# A nanobody against the helices and strand of an ABM domain

The surface this nanobody covers, on an ABM domain-containing protein from an Alphaproteobacteria bacterium, combines a helical stretch with a neighbouring strand. Arginines and glutamates lie there among hydrophobic side chains.

Target sequence: MKGVFAIIVKFTLKPGMADAFRPLILENAAASVRDEPTCRQFQVLNDEQSSEVIFLYEVYDDAAALEAHRETPHFKKFIETANEMIAEREIQRCTLMHS

Starting nanobody: QVQLVETGGGLVQAGGSLRLSCAASGRTFSLYTMAWFRQAPGTEREFVALINSGGRTEYADSVKGRFVISRDNDKNMAYLQMNSLKSEDTAIYYCGAQFYSNLSNGNSEKAYEYWGQGTQVTVSS

Co-folded model of the target and the binder:
Amino acid sequence: MKGVFAIIVKFTLKPGMADAFRPLILENAAASVRDEPTCRQFQVLNDEQSSEVIFLYEVYDDAAALEAHRETPHFKKFIETANEMIAEREIQRCTLMHS
Amino acid sequence: QVQLVETGGGLVQAGGSLRLSCAASGRTFSLYTMAWFRQAPGTEREFVALINSGGRTEYADSVKGRFVISRDNDKNMAYLQMNSLKSEDTAIYYCGAQFYSNLSNGNSEKAYEYWGQGTQVTVSS
């Protein structure tokens, strides 16, 4: 079975950074779906109990598409501006088995 | 897809030195935070050192003053110079990579999404 590629990301933001971080990640998400033919979904989720915990669910045609995403101007802009707001990051690489 | 390959491991006497190299494939190496972790049999993978995209370094207390991490963005390489080696430094050393520069959990393997296969360092007494 051909596996569509996905990642699950957890950001824990530095205290007080949620309002500043939100527009940055939302613009990166919107640009990814809009401008990358191989980005299928880019969901941004806020934890129900903490405004400073953000999850991403990103779906790509394959692992190479994720690498292409990381070369885009919108990703580089996100990294350059958001780095100082993020305290912790965890990432899980996945194969999408059912959609 | 980013691939990481470690080289430079081997057998060395206590007090000696080794230099590990991590070759990275991929077009965005200069954006990565590069790290070294190590694992002895029966233990968890332990943080050793990191160097972020801007050149800032962090070290585990156990290696501070003895190990030096560096990078060469033109060659897509990260290095770990290991001096004054002790038997406790015996482990498989792994190179890891991720895109974030200032994580408080940069010393956690959970922060890293790319890993090499590891290279064995054995320090004899």
């Amino acid at each position: 079975m051909k596996g569509v590629f996905a990642i699950i990301v957890k950001f824990t933001l530095k205290p007080g950074m949620a309002d500043a971080f939100r527009p940055l990640i939302l613009e990166n998400a919107a640009a990814s779906v809009r401008d990358e033919p191989t980005c299928r979904q880019f969901q941004v989720l806020n934890d129900e109990q903490s405004s400073e915990v953000i999850f991403l669910y990103e779906v790509y045609d394959d692992a190479a598409a994720l690498e292409a995403h990381r070369e885009t101007p919108h990703f580089k802009k996100f990294i350059e501006t958001a780095n100082e707001m993020i305290a912790e990051r965890e990432i899980q690489r996945c194969t999408l088995m059912h959609s | 897809q980013v691939q990481l390959v470690e080289t430079g491991g081997g057998l060395v006497q206590a007090g000696g030195s080794l230099r590990l190299s991590c070759a990275a494939s991929g077009r965005t190496f200069s954006l990565y935070t590069m790290a070294w972790f190590r694992q002895a049999p029966g233990t968890e993978r332990e943080f050793v050192a990191l160097i972020n995209s801007g050149g800032r370094t962090e070290y585990a207390d156990s290696v501070k003053g003895r190990f030096v991490i560096s990078r060469d963005n033109d060659k897509n390489m990260a290095y770990l110079q290991m001096n004054s080696l002790k038997s406790e430094d015996t482990a498989i050393y792994y190179c890891g990579a991720q895109f974030y520069s200032n994580l408080s959990n940069g010393n956690s393997e959970k922060a890293y999404e790319y890993w090499g296969q590891g290279t064995q360092v054995t320090v004899s007494s």

Every structure and outcome here comes from computation, and none has been checked in the lab. Each mutant is built on the running best and compared with it. Numbering is sequential along each chain, not by an antibody scheme.

## CDR3 across the helices and strand

The first mutant has tyrosine in place of Phe99, a CDR3 residue resting against the target's Arg70 and Phe75. Predicted binding is about the same, so the starting design stays. Tyrosine keeps the Arg70 contact but loses Phe75, and the binder's Leu31 leaves the target's Lys76.

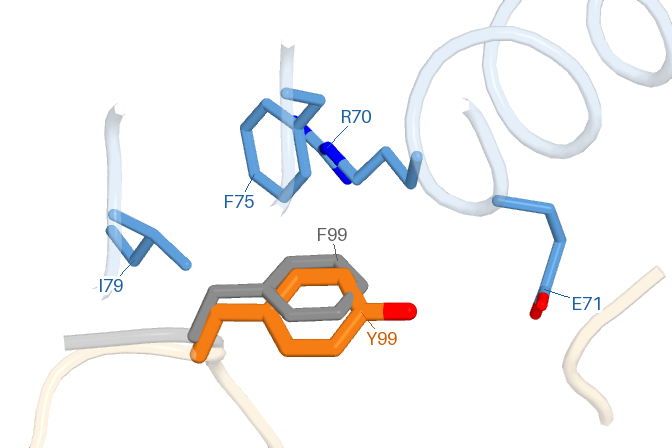
Tyrosine (orange) in place of Phe99 (gray), with the target's Arg70, Glu71, Phe75 and Ile79 in blue. Each close-up shows one of several predicted models, with close polar atoms joined by dashes; a bond that most other predictions lack is treated as absent in the text.

Next come tyrosine in place of Leu103 and asparagine in place of Ser108. The leucine lies against the target's Ile86, Glu88 and Arg89, while the serine has no lasting contact. The modelled interface improves, and both mutations are carried forward.

Tyr103 meets the target's Asn83, Ile86 and Arg89 and hydrogen-bonds to Asn83, whereas Asn108 only grazes Glu90. New hydrogen bonds join the binder's Tyr32 to Glu67 and its Phe99 backbone to Arg89. The binder's Tyr100 trades Phe11 and Ile86 for Asn83, and its Leu31 leaves Lys76. Tyr103 looks the likelier contributor, but neither mutation is tested alone.

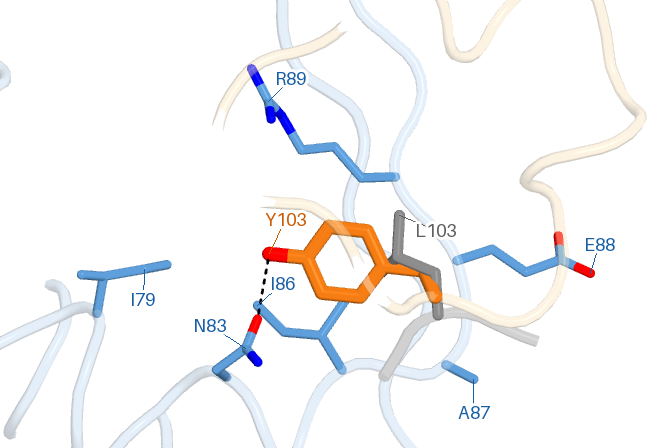
Tyrosine in place of Leu103, by the target's Asn83, Ile86, Glu88 and Arg89.

Histidine in place of Tyr114 alters a ring that now hydrogen-bonds to the target's Glu67 and Arg93 and leans on the latter. Predicted binding hardly changes, and tyrosine stays. Histidine only brushes Arg93, and the binder's Tyr32 loses its bond to Glu67, but a new salt bridge from the binder's Glu113 to Arg93 may compensate.

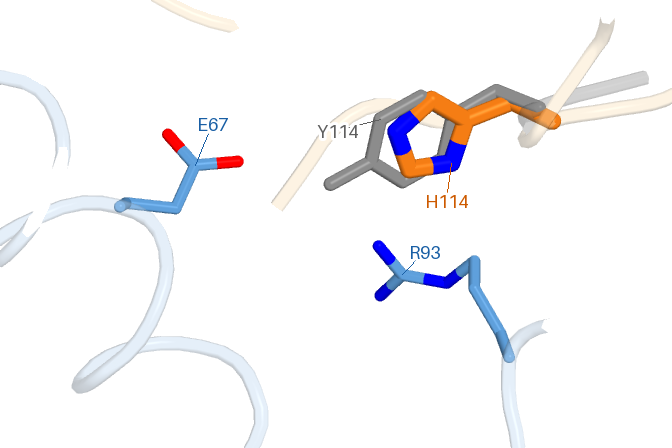
Histidine in place of Tyr114, near the target's Glu67 and Arg93.

Another mutant combines glutamate in place of Asn105 with aspartate in place of Ala111. The asparagine sits against the target's Glu88 and hydrogen-bonds to the Arg89 backbone; the alanine lightly touches Arg89 and Ile91. The modelled interface deteriorates sharply, and the pair is dropped. No reliable binding arrangement emerges. Added negative charge near the target's Glu88 and Glu90 may be responsible, though the mutations' effects cannot be separated.

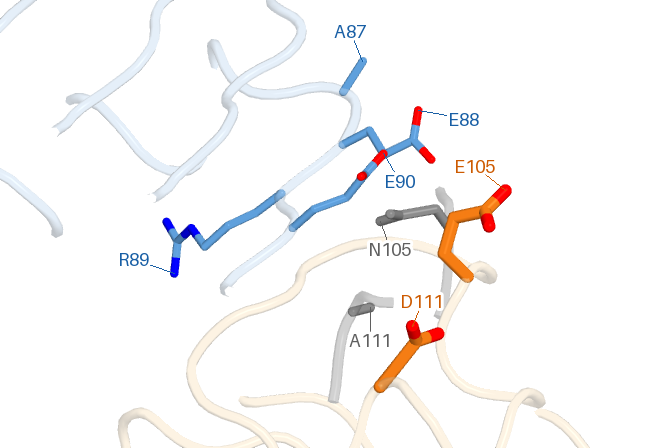
Glutamate in place of Asn105 and aspartate in place of Ala111, by target residues Ala87 to Glu90.

Phenylalanine in place of Tyr114 removes the hydroxyl from the ring that contacts the target's Glu67 and Arg93. Predicted binding holds level, leaving the running best unchanged. The ring still lies on Arg93, and again the binder's Glu113 gains that arginine while its Tyr32 loses Glu67. The hydroxyl appears dispensable.

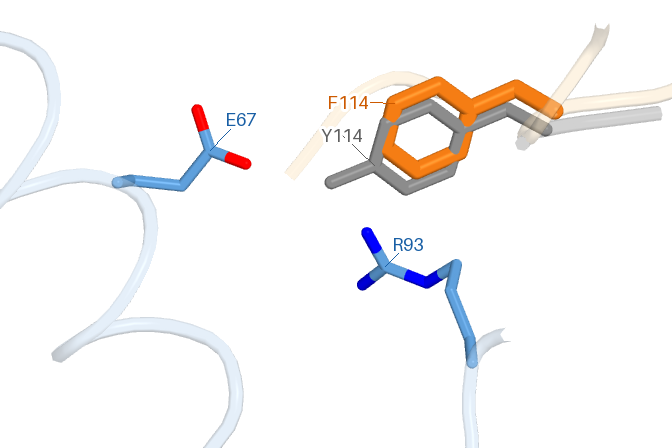
Phenylalanine in place of Tyr114, with the target's Glu67 and Arg93.

Tryptophan in place of Asn105 puts a large ring where a small amide meets the target's Glu88 and Arg89 backbone. Predicted binding is far weaker, so asparagine remains. The nanobody cannot be placed with confidence. Both replacements of Asn105 remove its amide, suggesting that its bond to the strand matters.

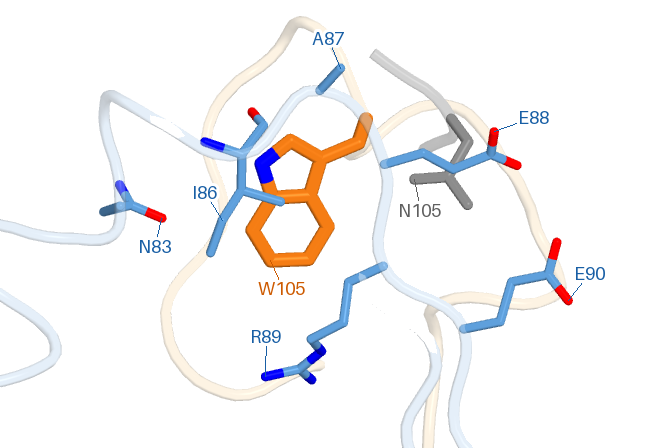
Tryptophan in place of Asn105, beside the target's Glu88, Arg89 and Glu90.

## Contacts along the target's helices

Histidine in place of Phe99 changes the ring lying against the target's Arg70 and Phe75, at a residue whose backbone bonds to Arg89. The modelled interface deteriorates greatly, and the mutation is discarded. The complex has no dependable geometry. A smaller, more polar ring probably suits Phe75 and the hydrocarbon stem of Arg70 less well.

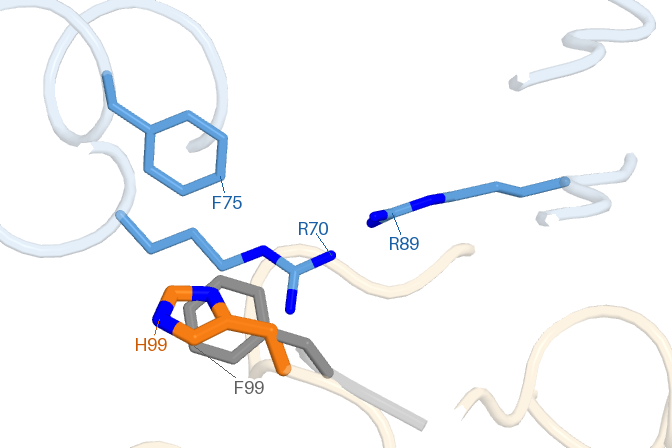
Histidine in place of Phe99, among the target's Arg70, Phe75 and Arg89.

Next door, lysine in place of Tyr100 replaces a ring touching the target's Ile79 and Asn83. Predicted binding is stronger, making this the running best. Lys100 hydrogen-bonds to Asn83 through its backbone, while the binder's Phe99 loses its bond to Arg89. A flexible, positive side chain might let the loop settle or complement the target's nearby Glu80, although no salt bridge is seen.

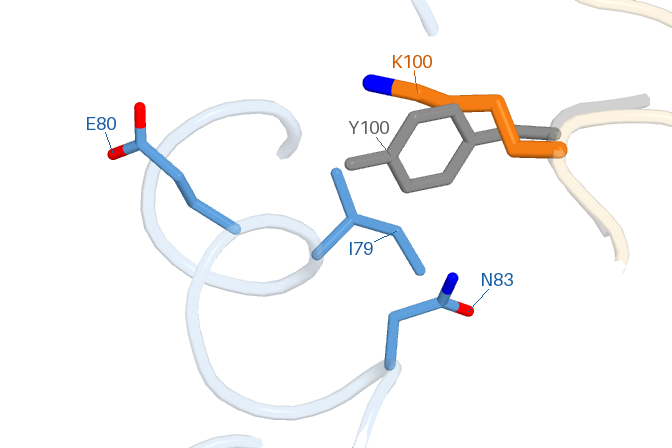
Lysine in place of Tyr100, near the target's Ile79, Glu80 and Asn83.

In CDR1, aspartate goes in place of Tyr32, which at this stage only skims the target's Glu67 and Arg70. Much weaker predicted binding follows, and tyrosine is retained. No convincing complex forms in the model. Such light contacts explain little, but a carboxylate could repel Glu67, or the ring may support the binder's own loops.

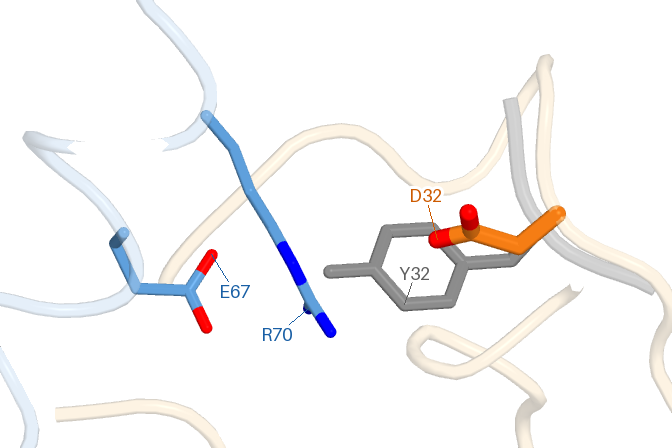
Aspartate in place of Tyr32, overlaid on the earlier pose by the target's Glu67 and Arg70.

## The sites beside the target's Asn83 and Phe75

Glycine in place of Tyr103 removes a side chain that hydrogen-bonds to the target's Asn83 and nestles against it, Ile86 and Arg89. The modelled interface deteriorates severely, so tyrosine stays. The binder's placement becomes uncertain, plausibly because glycine leaves a gap and loosens the loop.

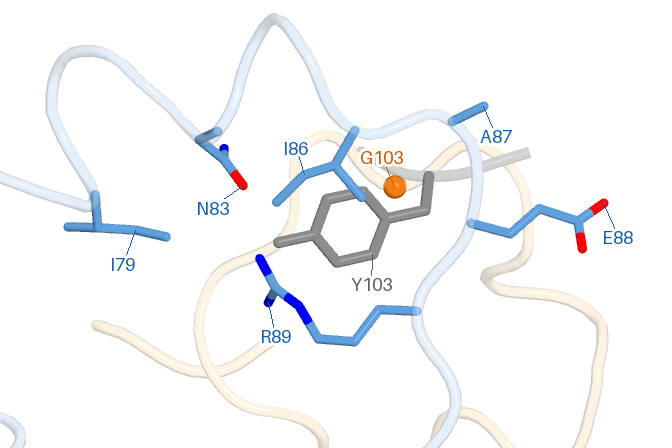
Glycine in place of Tyr103, by the target's Asn83, Ile86 and Arg89.

Glutamate in place of Tyr103 offers a negative charge to the same target residues, Asn83, Ile86 and Arg89. Predicted binding is far weaker, and the mutant is set aside. No trustworthy pose results. Any attraction to Arg89 apparently cannot replace the ring's broad contact.

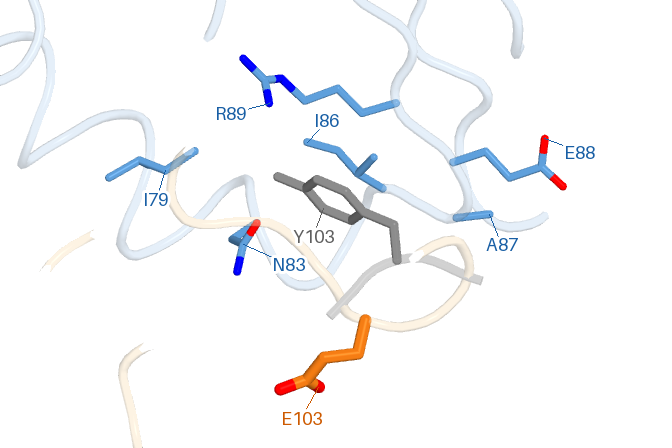
Glutamate in place of Tyr103, with the target's Asn83, Ile86, Glu88 and Arg89.

The next mutant has leucine in place of Thr28, which grazes the target's Glu71, and isoleucine in place of Phe99, which rests on its Arg70 and Phe75. The modelled interface deteriorates markedly, and neither is kept. Leu28 lies against Glu71, Ile99 retains both partners, and the binder's Tyr103 loses its packing against Asn83. These modest changes hardly explain the result. A branched side chain may imitate a flat ring poorly, but either mutation could be responsible.

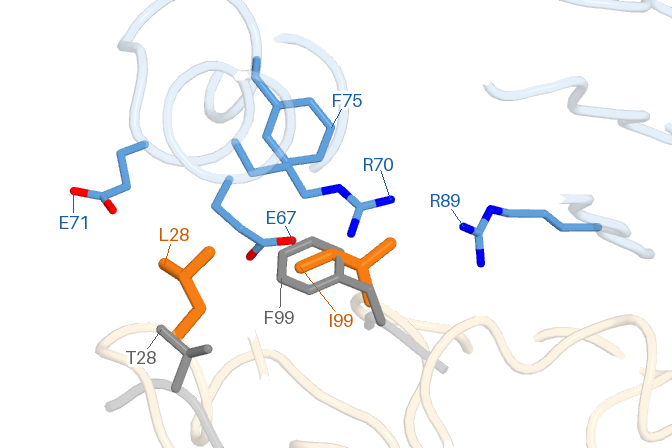
Isoleucine in place of Phe99 and leucine in place of Thr28, near the target's Arg70, Glu71 and Phe75.

Arginine in place of Phe99 brings a positive charge to the contact with the target's Arg70 and Phe75. This makes predicted binding much weaker, and phenylalanine remains. The model finds no assured fit, perhaps because the target's Arg70 and Arg89 repel another arginine.

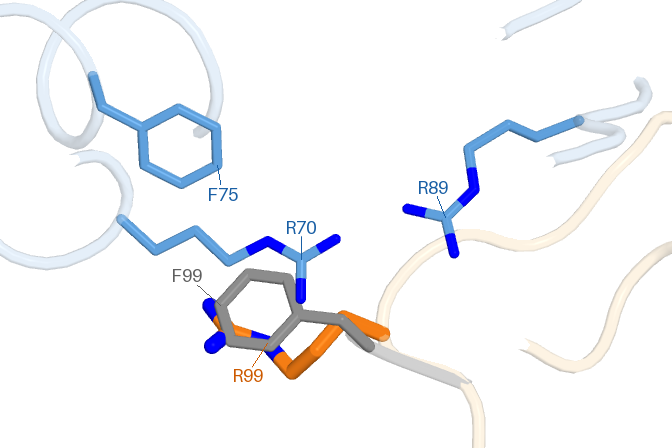
Arginine in place of Phe99, overlaid on the earlier pose with the target's Arg70, Phe75 and Arg89.

With arginine in place of Tyr103, a long, charged chain replaces the ring against the target's Asn83, Ile86 and Arg89. The modelled interface deteriorates steeply, leaving the running best as it is. Docking is again uncertain. Since glycine and both charges fare badly, this site probably prefers uncharged bulk.

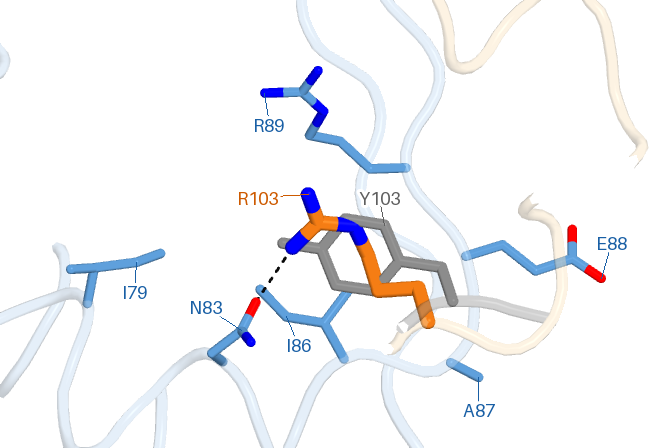
Arginine in place of Tyr103, beside the target's Asn83, Ile86 and Arg89.

## CDR3 and its neighbouring loops

Near the start of CDR3, serine goes in place of Gln98, which makes only glancing contact with the target's Arg89. The modelled interface improves, and this mutant becomes the running best. Ser98 hydrogen-bonds to Arg89, the binder's Phe99 regains its backbone bond to that arginine, and its Tyr103 adds contact with Glu88. The shorter side chain may give Arg89 room to settle against the loop.

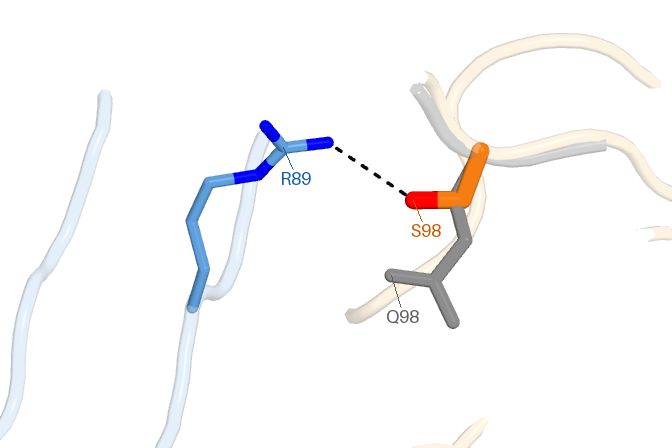
Serine in place of Gln98, next to the target's Arg89.

In CDR2, tyrosine in place of Ser53 enlarges a residue with no persistent target contact. Predicted binding is far weaker, so serine stays. No reliable pose remains to explain why, though the ring might crowd neighbouring loops or the target.

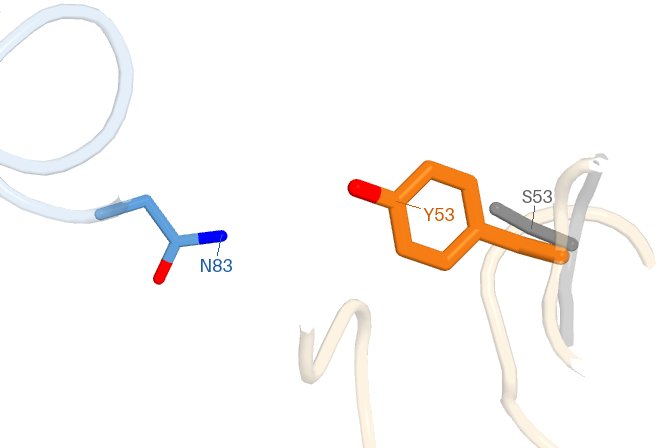
Tyrosine in place of Ser53, overlaid on the earlier pose near the target's Asn83.

Methionine in place of Arg27 removes a CDR1 charge that has no regular partner on the target. Predicted binding is essentially unchanged, and the mutation is not adopted. Methionine finds no partner either. The binder's Val2 now touches the target's Glu67, while binder residues Thr28 and Tyr32 hydrogen-bond to Glu71 and Arg70, respectively. Extra contacts need not mean a better design.

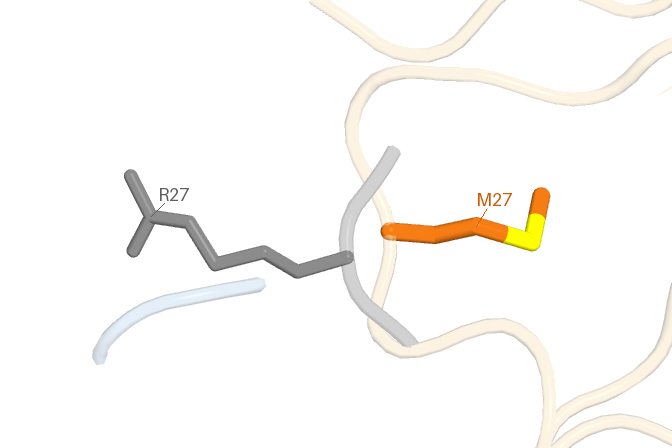
Methionine in place of Arg27, with no target residue close enough to draw.

Back in CDR3, tyrosine in place of Lys100 accompanies valine in place of Ser104. The lysine now touches the target's Ile79 and bonds through its backbone to Asn83. The serine hydrogen-bonds to the target's Ala87 backbone through both its own backbone and its hydroxyl. The modelled interface deteriorates greatly, and both mutations are dropped.

Tyr100 rests on Ile79 and Asn83 without the backbone bond. Val104 keeps the backbone pairing and touches Ala87 and Glu88, but lacks the hydroxyl. Both losses may matter: tyrosine has already trailed lysine at position 100, and valine is not tested alone.

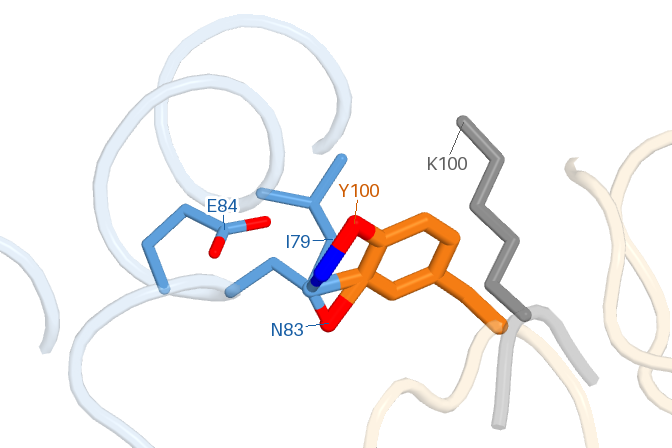
Tyrosine in place of Lys100, by the target's Ile79, Asn83 and Glu84.

## The whole interface

The best design overall carries serine in place of Gln98, lysine in place of Tyr100, tyrosine in place of Leu103 and asparagine in place of Ser108. Its predicted binding is far stronger than the starting nanobody's, and its interface is modelled with confidence.

Final nanobody: QVQLVETGGGLVQAGGSLRLSCAASGRTFSLYTMAWFRQAPGTEREFVALINSGGRTEYADSVKGRFVISRDNDKNMAYLQMNSLKSEDTAIYYCGASFKSNYSNGNNEKAYEYWGQGTQVTVSS

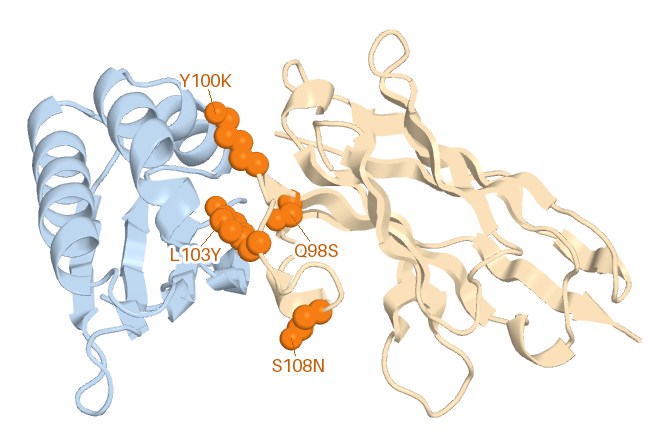
The final complex, with the target pale blue, the binder pale orange and side chains that differ from the start as orange spheres.

The predictions favor a binder whose CDR3 spans the target's helices and strand. Position 99 suits phenylalanine or tyrosine by the target's Arg70, and position 103 suits a bulky, uncharged residue, with tyrosine reaching the target's Asn83, Ile86 and Arg89. Lysine is preferred to tyrosine at position 100.

Along the strand, the predictions favor small polar binder residues: Ser98 for the target's Arg89, and Ser104 and Asn105 for its backbone. The binder's Lys110 pairs with the Ile91 backbone and its Glu113 forms salt bridges with Arg70 and Arg89, though neither is varied. Position 114 accepts tyrosine, phenylalanine or histidine.

The binder changes to avoid, by these predictions, are histidine or arginine at 99, glycine or a charge at 103, aspartate at 32, and large rings at 53 or 105.